Scientist: A loop phenylalanine, ringed by binder residues, stands out at this site on 5-hydroxyisourate hydrolase.

The target sequence is: MDEQTAERSHITTHILDTGTGRPASGVKATLEANSASGWQEIGSQITDADGRIKHLGPTQVEIGRYRISFETGDYFGKQGTETFFPAVSIEFYVSDVAEHYHVPLLISPFAYSTYRGS

The starting 72-residue minibinder is: DKFYEVLRFFMEKYLDPEMREFAEKILSAENVEIEFREDDNYYYIELRSEDDPYGESYVFVAAVPKEEYDNQ

Predicted starting complex, target first:
């Protein structure tokens, strides 16, 4: 029960810096849930040495619309690297609460990409 | 055909191999949404795929400096 996957959040992320080929450590990410009154923050964490966040918000979320915002501009800025994007935001749906949602991000200074699996 | 020329330039000259592979994967999807626009300094590319036989959806976003493209 004390393995790394124990107690992980329902939504997780992993950031790879494709320009260096290394995980993007030290990137702040904020998870928000959409509600009738707008976006509400439900979690915030910083990527670990492997570029991962295992505890981003609740261990169980409801069906709904979510957004993760990544402070990638600060990440590149600490390296002295110019980037076009001050931050990256990924909006996605949770449509089946029995599934785990892993929302990875691939970043480079002038491009980013993501995908969602079922 | 400007979109294709700009995208090919960016993929060949600017993107690392891993990000290039993702862009190519999205372009090979059956239903790719493409947004291409520009301002004085950049070409902006957004690729989205909704064609998802395994529940996967892809997004690729890039800002291509015009000076880099114009100097090729």
């Amino acid at each position: 029960m004390d393995e790394q996957t124990a107690e992980r959040s329902h939504i997780t992320t992993h950031i790879l810096d494709t320009g260096t080929g290394r995980p993007a450590s030290g990137v702040k990410a904020t998870l928000e849930a959409n509600s009738a009154s707008g976006w509400q923050e439900i979690g915030s964490q910083i990527t670990d040495a492997d570029g991962r966040i295992k505890h981003l918000g609740p261990t169980q979320v409801e069906i709904g619309r979510y957004r993760i915002s990544f402070e990638t501009g600060d990440y590149f800025g600490k390296q002295g690297t110019e980037t076009f994007f001050p931050a990256v935001s990924i909006e996605f749906y949770v449509s089946d609460v029995a599934e785990h949602y892993h929302v990875p991000l691939l970043i480079s200074p002038f491009a980013y990409s993501t995908y969602r699996g079922s | 055909d400007k979109f294709y020329e700009v995208l090919r330039f960016f993929m060949e000259k600017y993107l690392d191999p891993e990000m290039r592979e993702f862009a190519e994967k999205i372009l090979s999807a059956e239903n790719v949404e493409i947004e291409f626009r520009e301002d004085d300094n950049y070409y902006y590319i957004e690729l989205r795929s909704e064609d998802d036989p395994y529940g996967e959806s892809y997004v690729f976003v890039a800002a291509v400096p015009k000076e880099e493209y114009d100097n090729q």

Colleague: That is the target's F110, just before the strand that pairs with the binder's third strand. Every structure and binding outcome here comes from a prediction model, and none is measured. Each design edits the template, meaning the best binder so far.

Scientist: In that third strand, the binder's F60 and A62 both rest on target A111. Are F60R and A62I together likely to make it stickier?

Colleague: No, likely far less sticky. No reliable pose emerges, so the new contacts are unknown. Burying a charge or crowding the paired strands could be responsible.

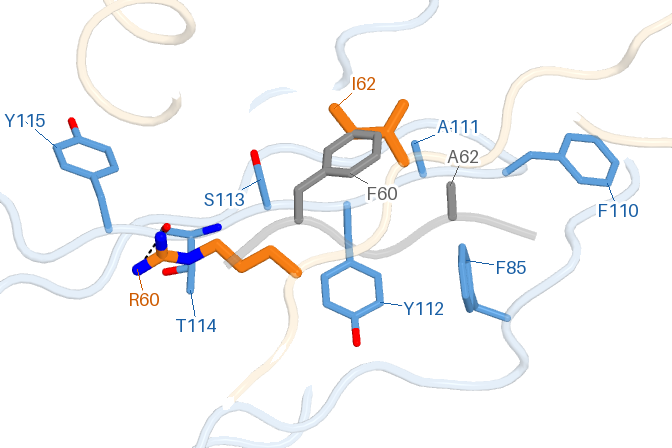
F60R and A62I near target F110, A111 and Y112, with old side chains gray, new ones orange and target residues blue. Each close-up shows one of several predicted models, with close polar atoms joined by dashes; the text follows the consensus of the predictions, so the two can differ.

Scientist: Binder A63, further along, touches target F84 and makes a backbone hydrogen bond with F110. How should A63M rank against the template?

Colleague: Below it, by prediction. Methionine keeps both contacts and reaches target F85, but binder A62 leaves target A111. The extra bulk may displace the strand.

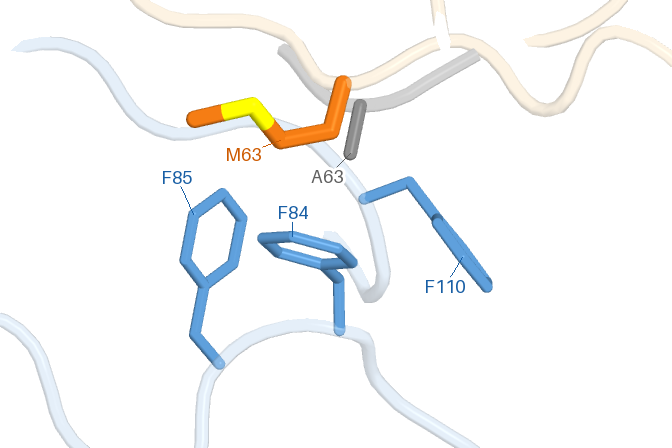
A63M beside target F84, F85 and F110.

Scientist: Binder Y44, in the second strand, lies against target F84, while loop residue G55 grazes target R116. My claim is that Y44F with G55N makes a better binder. Agree or disagree?

Colleague: Agree, it is predicted to bind better, and it becomes the template. F44 stays on target F84 and N55 settles against target R116, though binder A62 loses target A111. Either the less polar ring or the fuller loop contact could explain the gain.

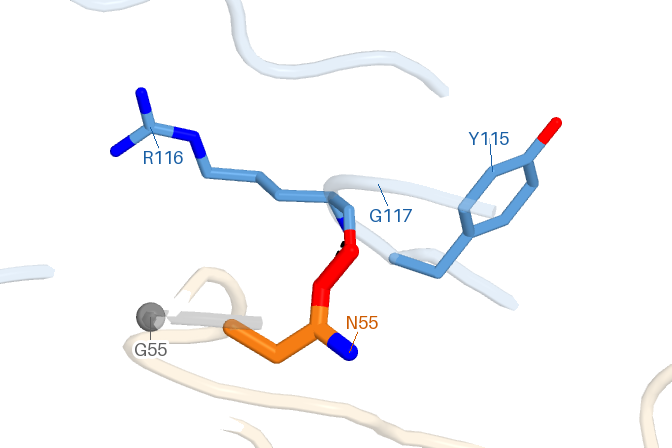
G55N near target Y115, R116 and G117, with the old binder laid onto the new pose.

Scientist: In the binder's second helix, E18 touches target T18, and M19 nestles among target T18, L106, I107, A111 and Y112. Do E18H and M19V strengthen binding?

Colleague: No, modelled binding gets weaker. H18 only brushes target L16 and L106, and V19 hardly reaches T18. Target S113 gains contact with binder F60 but loses its hydrogen bond to V59. Valine is probably too short to replace methionine, although histidine may share the blame.

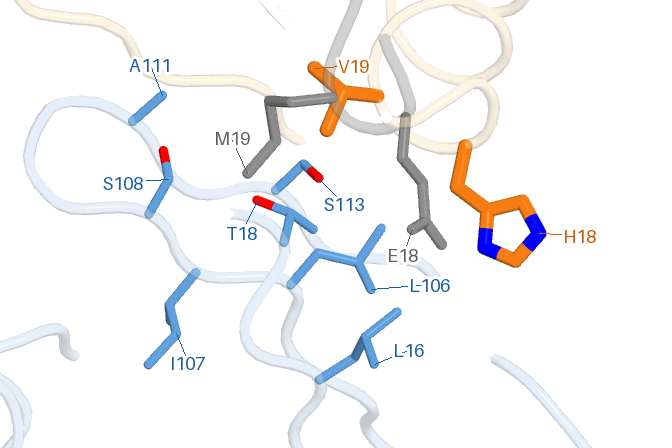
E18H and M19V near target L16, T18, L106 and I107.

Scientist: Binder L15, in the loop between the helices, just skims target S108 and A111. Is L15S worse at binding than the template?

Colleague: Yes, it is predicted to be worse. Serine has no lasting target contact, and binder Y42 comes off target F110. Leucine may help hold the surrounding binder in shape.

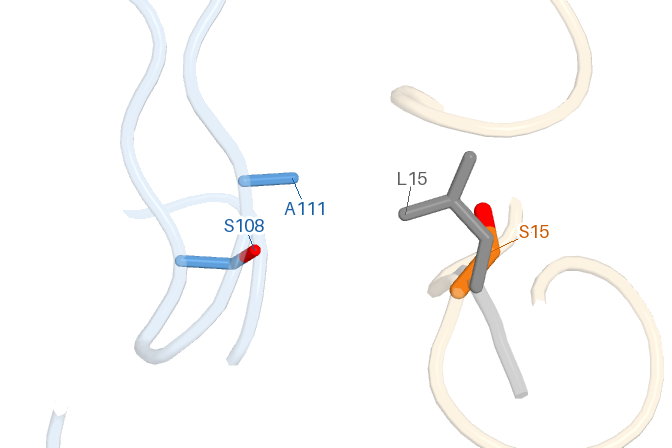
L15S near target S108 and A111.

Scientist: Back to binder E18, which leans on target T18. Is E18I likely to make the binder stickier?

Colleague: Yes, likely stickier, so it joins the template. Isoleucine touches the same threonine. A nonpolar side chain may suit that residue's methyl group better, and costs less to shield from water than a carboxylate.

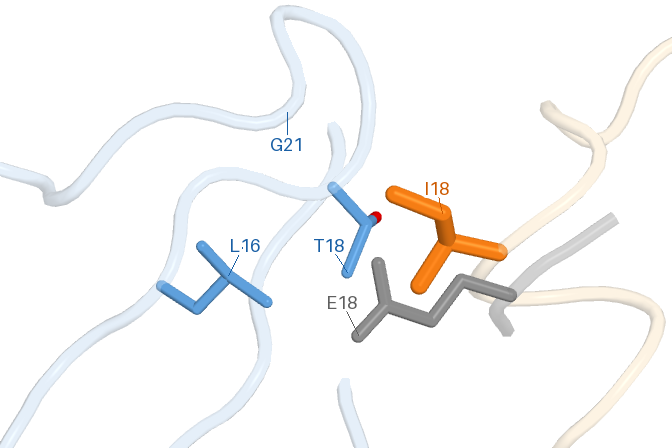
E18I beside target L16, T18 and G21.

Scientist: The binder's loop residue D16 hydrogen-bonds to target T18 and sits against T18 and G19, while binder I18 also touches T18. Where should D16G with I18P rank?

Colleague: Far below the template in predicted binding. G16 scarcely meets target T18, P18 contacts target L16 instead, and binder Y14 loses target F110. Removing the hydrogen bond and putting proline in the helix could each unsettle this corner.

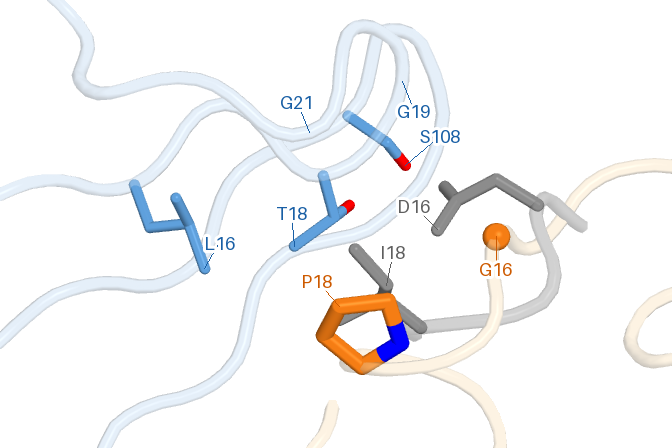
D16G and I18P near target L16, T18 and G19.

Scientist: Suppose I claim that D16F, replacing that same partner of target T18 with a ring, improves binding. Do you agree?

Colleague: I disagree; it is computed to bind far worse. Phenylalanine still covers target T18 and G19, but the hydrogen bond disappears. Binder Y14 and M19 also lose target F110 and I107, respectively. Bulk apparently cannot replace the aspartate's polar interaction.

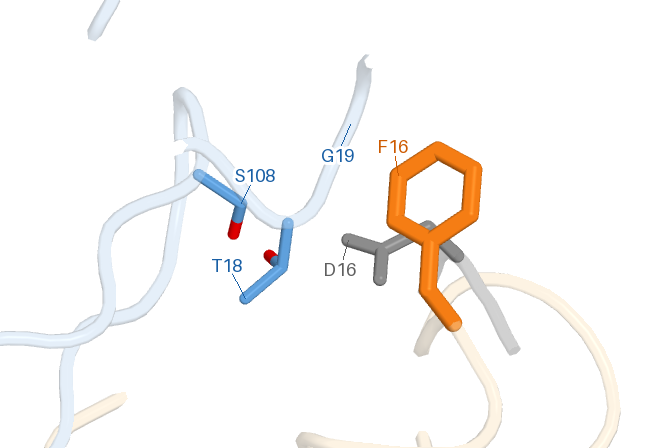
D16F beside target T18, G19 and S108.

Scientist: Binder Y4, in the first helix, has no persistent target contact, unlike D16 on target T18 and G19. Does Y4L with D16G strengthen binding?

Colleague: No, predicted binding weakens. Neither new residue holds on to the target. Binder I18 picks up target L16, but Y14 again loses target F110. The missing aspartate is the likelier cause, though Y4L's effect is not isolated.

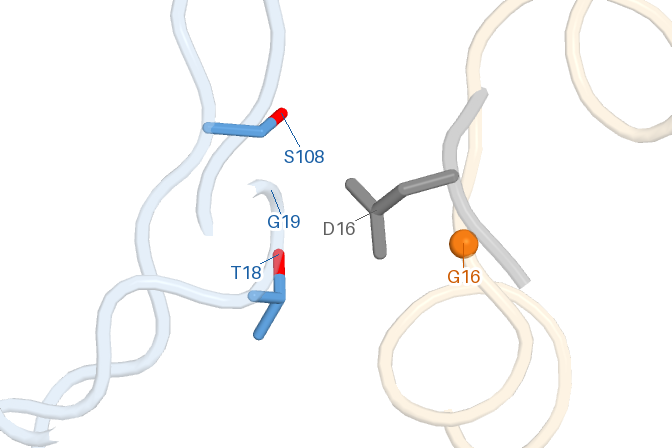
D16G near target T18, G19 and S108.

Scientist: Binder Y42, in the second strand, touches target F84 and F110, and Y58, in the third, touches target Y115. Is Y42W with Y58E worse than the template?

Colleague: No, it is predicted to be about equivalent, and the template stays. W42 keeps both phenylalanines, while E58 only grazes target T114 and Y115. Binder E56 gains target R116, and P65 loses target F110. These changes may be minor, or may cancel.

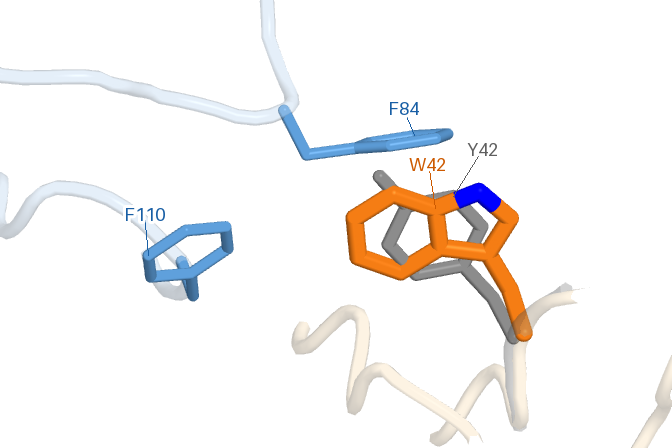
Y42W beside target F84 and F110.

Scientist: Binder M11, in the first helix, makes no regular target contact. V59, in the third strand, rests on target T114 and bonds through its backbone to S113 and T114. Are M11L and V59L likely to make the binder stickier?

Colleague: Yes, likely stickier, and both are carried forward. L59 keeps the same partners and L11 still has none, so the contacts don't explain the gain. A snugger fit on target T114 or within the binder is possible.

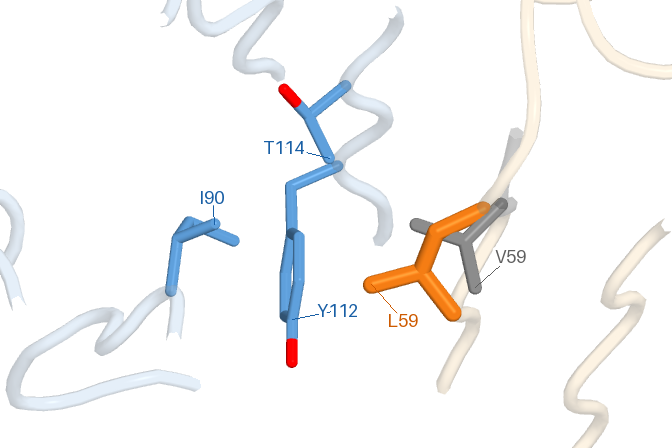
V59L near target I90, Y112 and T114.

Scientist: Binder I26, in the second helix, lightly brushes target S113. How should I26A rank?

Colleague: About level with the template in the predictions, so it is not kept. Alanine loses that touch, while binder S57 gains a backbone hydrogen bond with target R116. The isoleucine seems to add little to the interface.

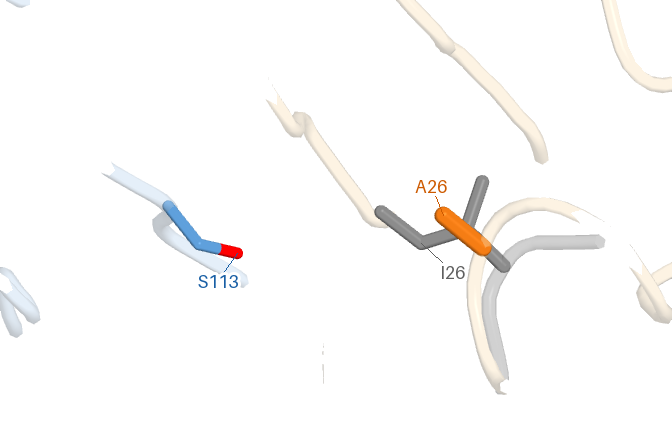
I26A near target S113.

Scientist: Binder Y58 now lies against target Y115 and R116, with a backbone bond to T114, and D16 still holds target T18 and G19. I claim that D16G with Y58F binds better. Agree or disagree?

Colleague: Disagree; it is expected to bind far worse. G16 loses its hold, and F58 retains only target Y115. Binder S57 gains a backbone bond with target R116, but Y14 leaves target F110. The earlier designs point to D16G, though Y58F may contribute.

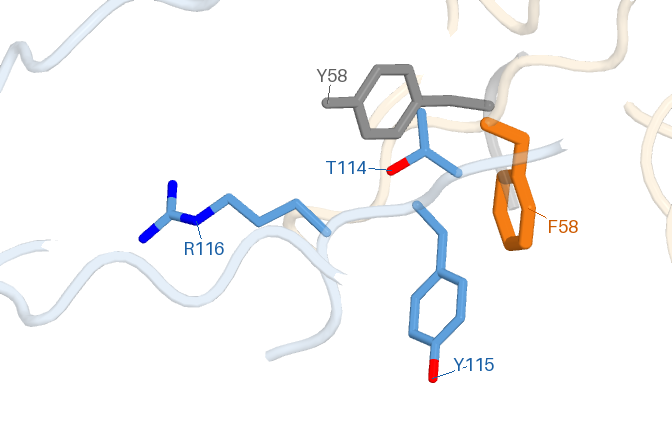
Y58F beside target T114, Y115 and R116.

Scientist: Binder F22, in the second helix, presses on target L106 and Y115. Does F22D strengthen binding?

Colleague: No, computed binding gets weaker. Aspartate keeps target L106 and hydrogen-bonds to S113, but loses Y115. That bond probably cannot repay removing a ring and placing a charge beside leucine.

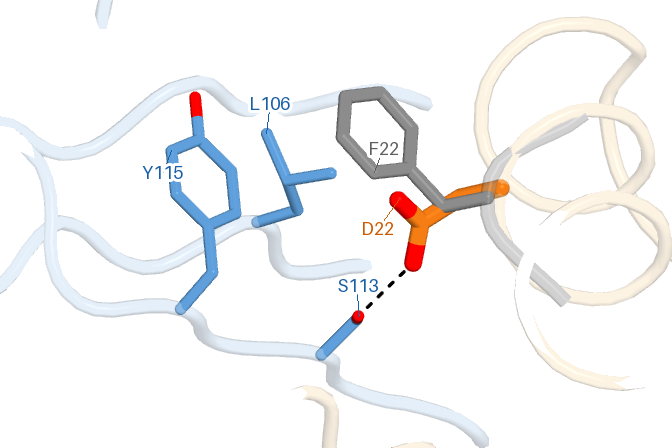
F22D near target L106, S113 and Y115.

Scientist: Binder P65, in the third strand, sits against target F110. Is P65K worse at binding?

Colleague: No, it is modelled as roughly equivalent, and proline stays. Lysine keeps target F110 and forms a salt bridge with target E82. Such bridges often gain little when water competes, which may apply here.

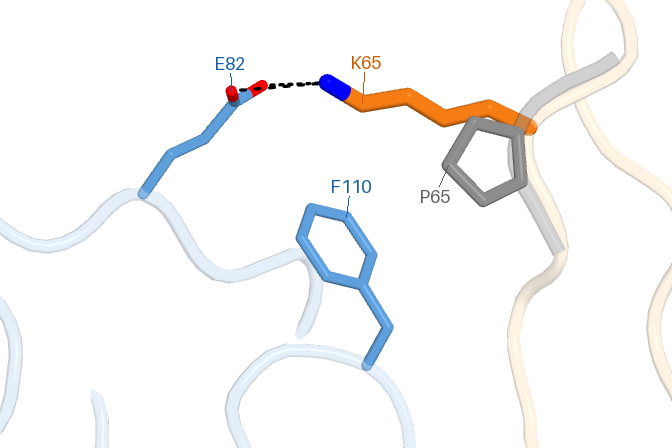
P65K beside target E82 and F110.

Scientist: What about D16S, at the binder aspartate that bonds to target T18 and touches G19? Is it likely to be stickier?

Colleague: No, likely far less sticky. Serine touches target T18 and hydrogen-bonds to its backbone, but loses G19. Simply offering a hydrogen bond seems insufficient; aspartate's reach, geometry or charge probably matters.

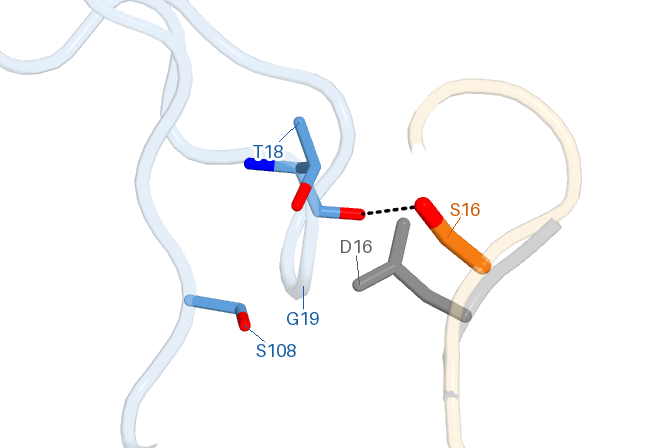
D16S near target T18, G19 and S108.

Scientist: Which design is best overall?

Colleague: The one carrying M11L, E18I, Y44F, G55N and V59L. It is predicted to bind far better than the start, with a confidently modelled interface.

Its sequence is: DKFYEVLRFFLEKYLDPIMREFAEKILSAENVEIEFREDDNYYFIELRSEDDPYNESYLFVAAVPKEEYDNQ

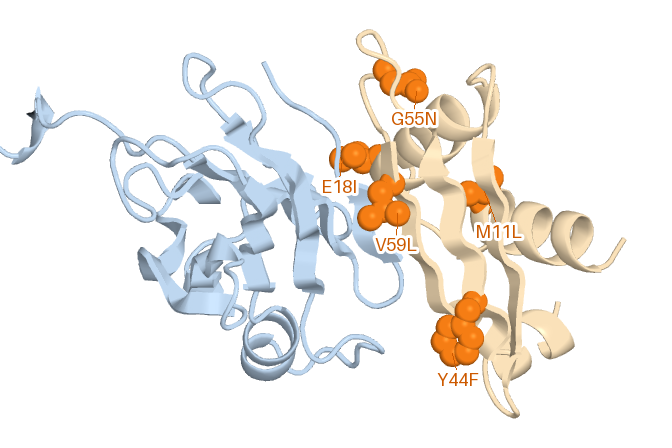
The whole final complex, with the target pale blue, the binder pale orange and side chains that differ from the start as orange spheres.

Scientist: So what does this target want from a binder?

Colleague: The predictions favor a strand whose backbone pairs with target F110, Y112 and T114, flanked by nonpolar side chains. Binder F10, Y14, Y42 and P65 surround target F110, while Y42 and F44 cover target F84. Around target T18 and L106, they favor aspartate at binder position 16, isoleucine at 18, a long hydrophobic side chain at 19 and an aromatic ring at 22. Binder F44 with N55, and L11 with L59, are supported only as pairs.

Above all, they argue against replacing binder D16. They also disfavor serine at 15, aspartate at 22, methionine in place of the small A63, and the combinations E18H with M19V and F60R with A62I. An added polar contact does not by itself improve predicted binding.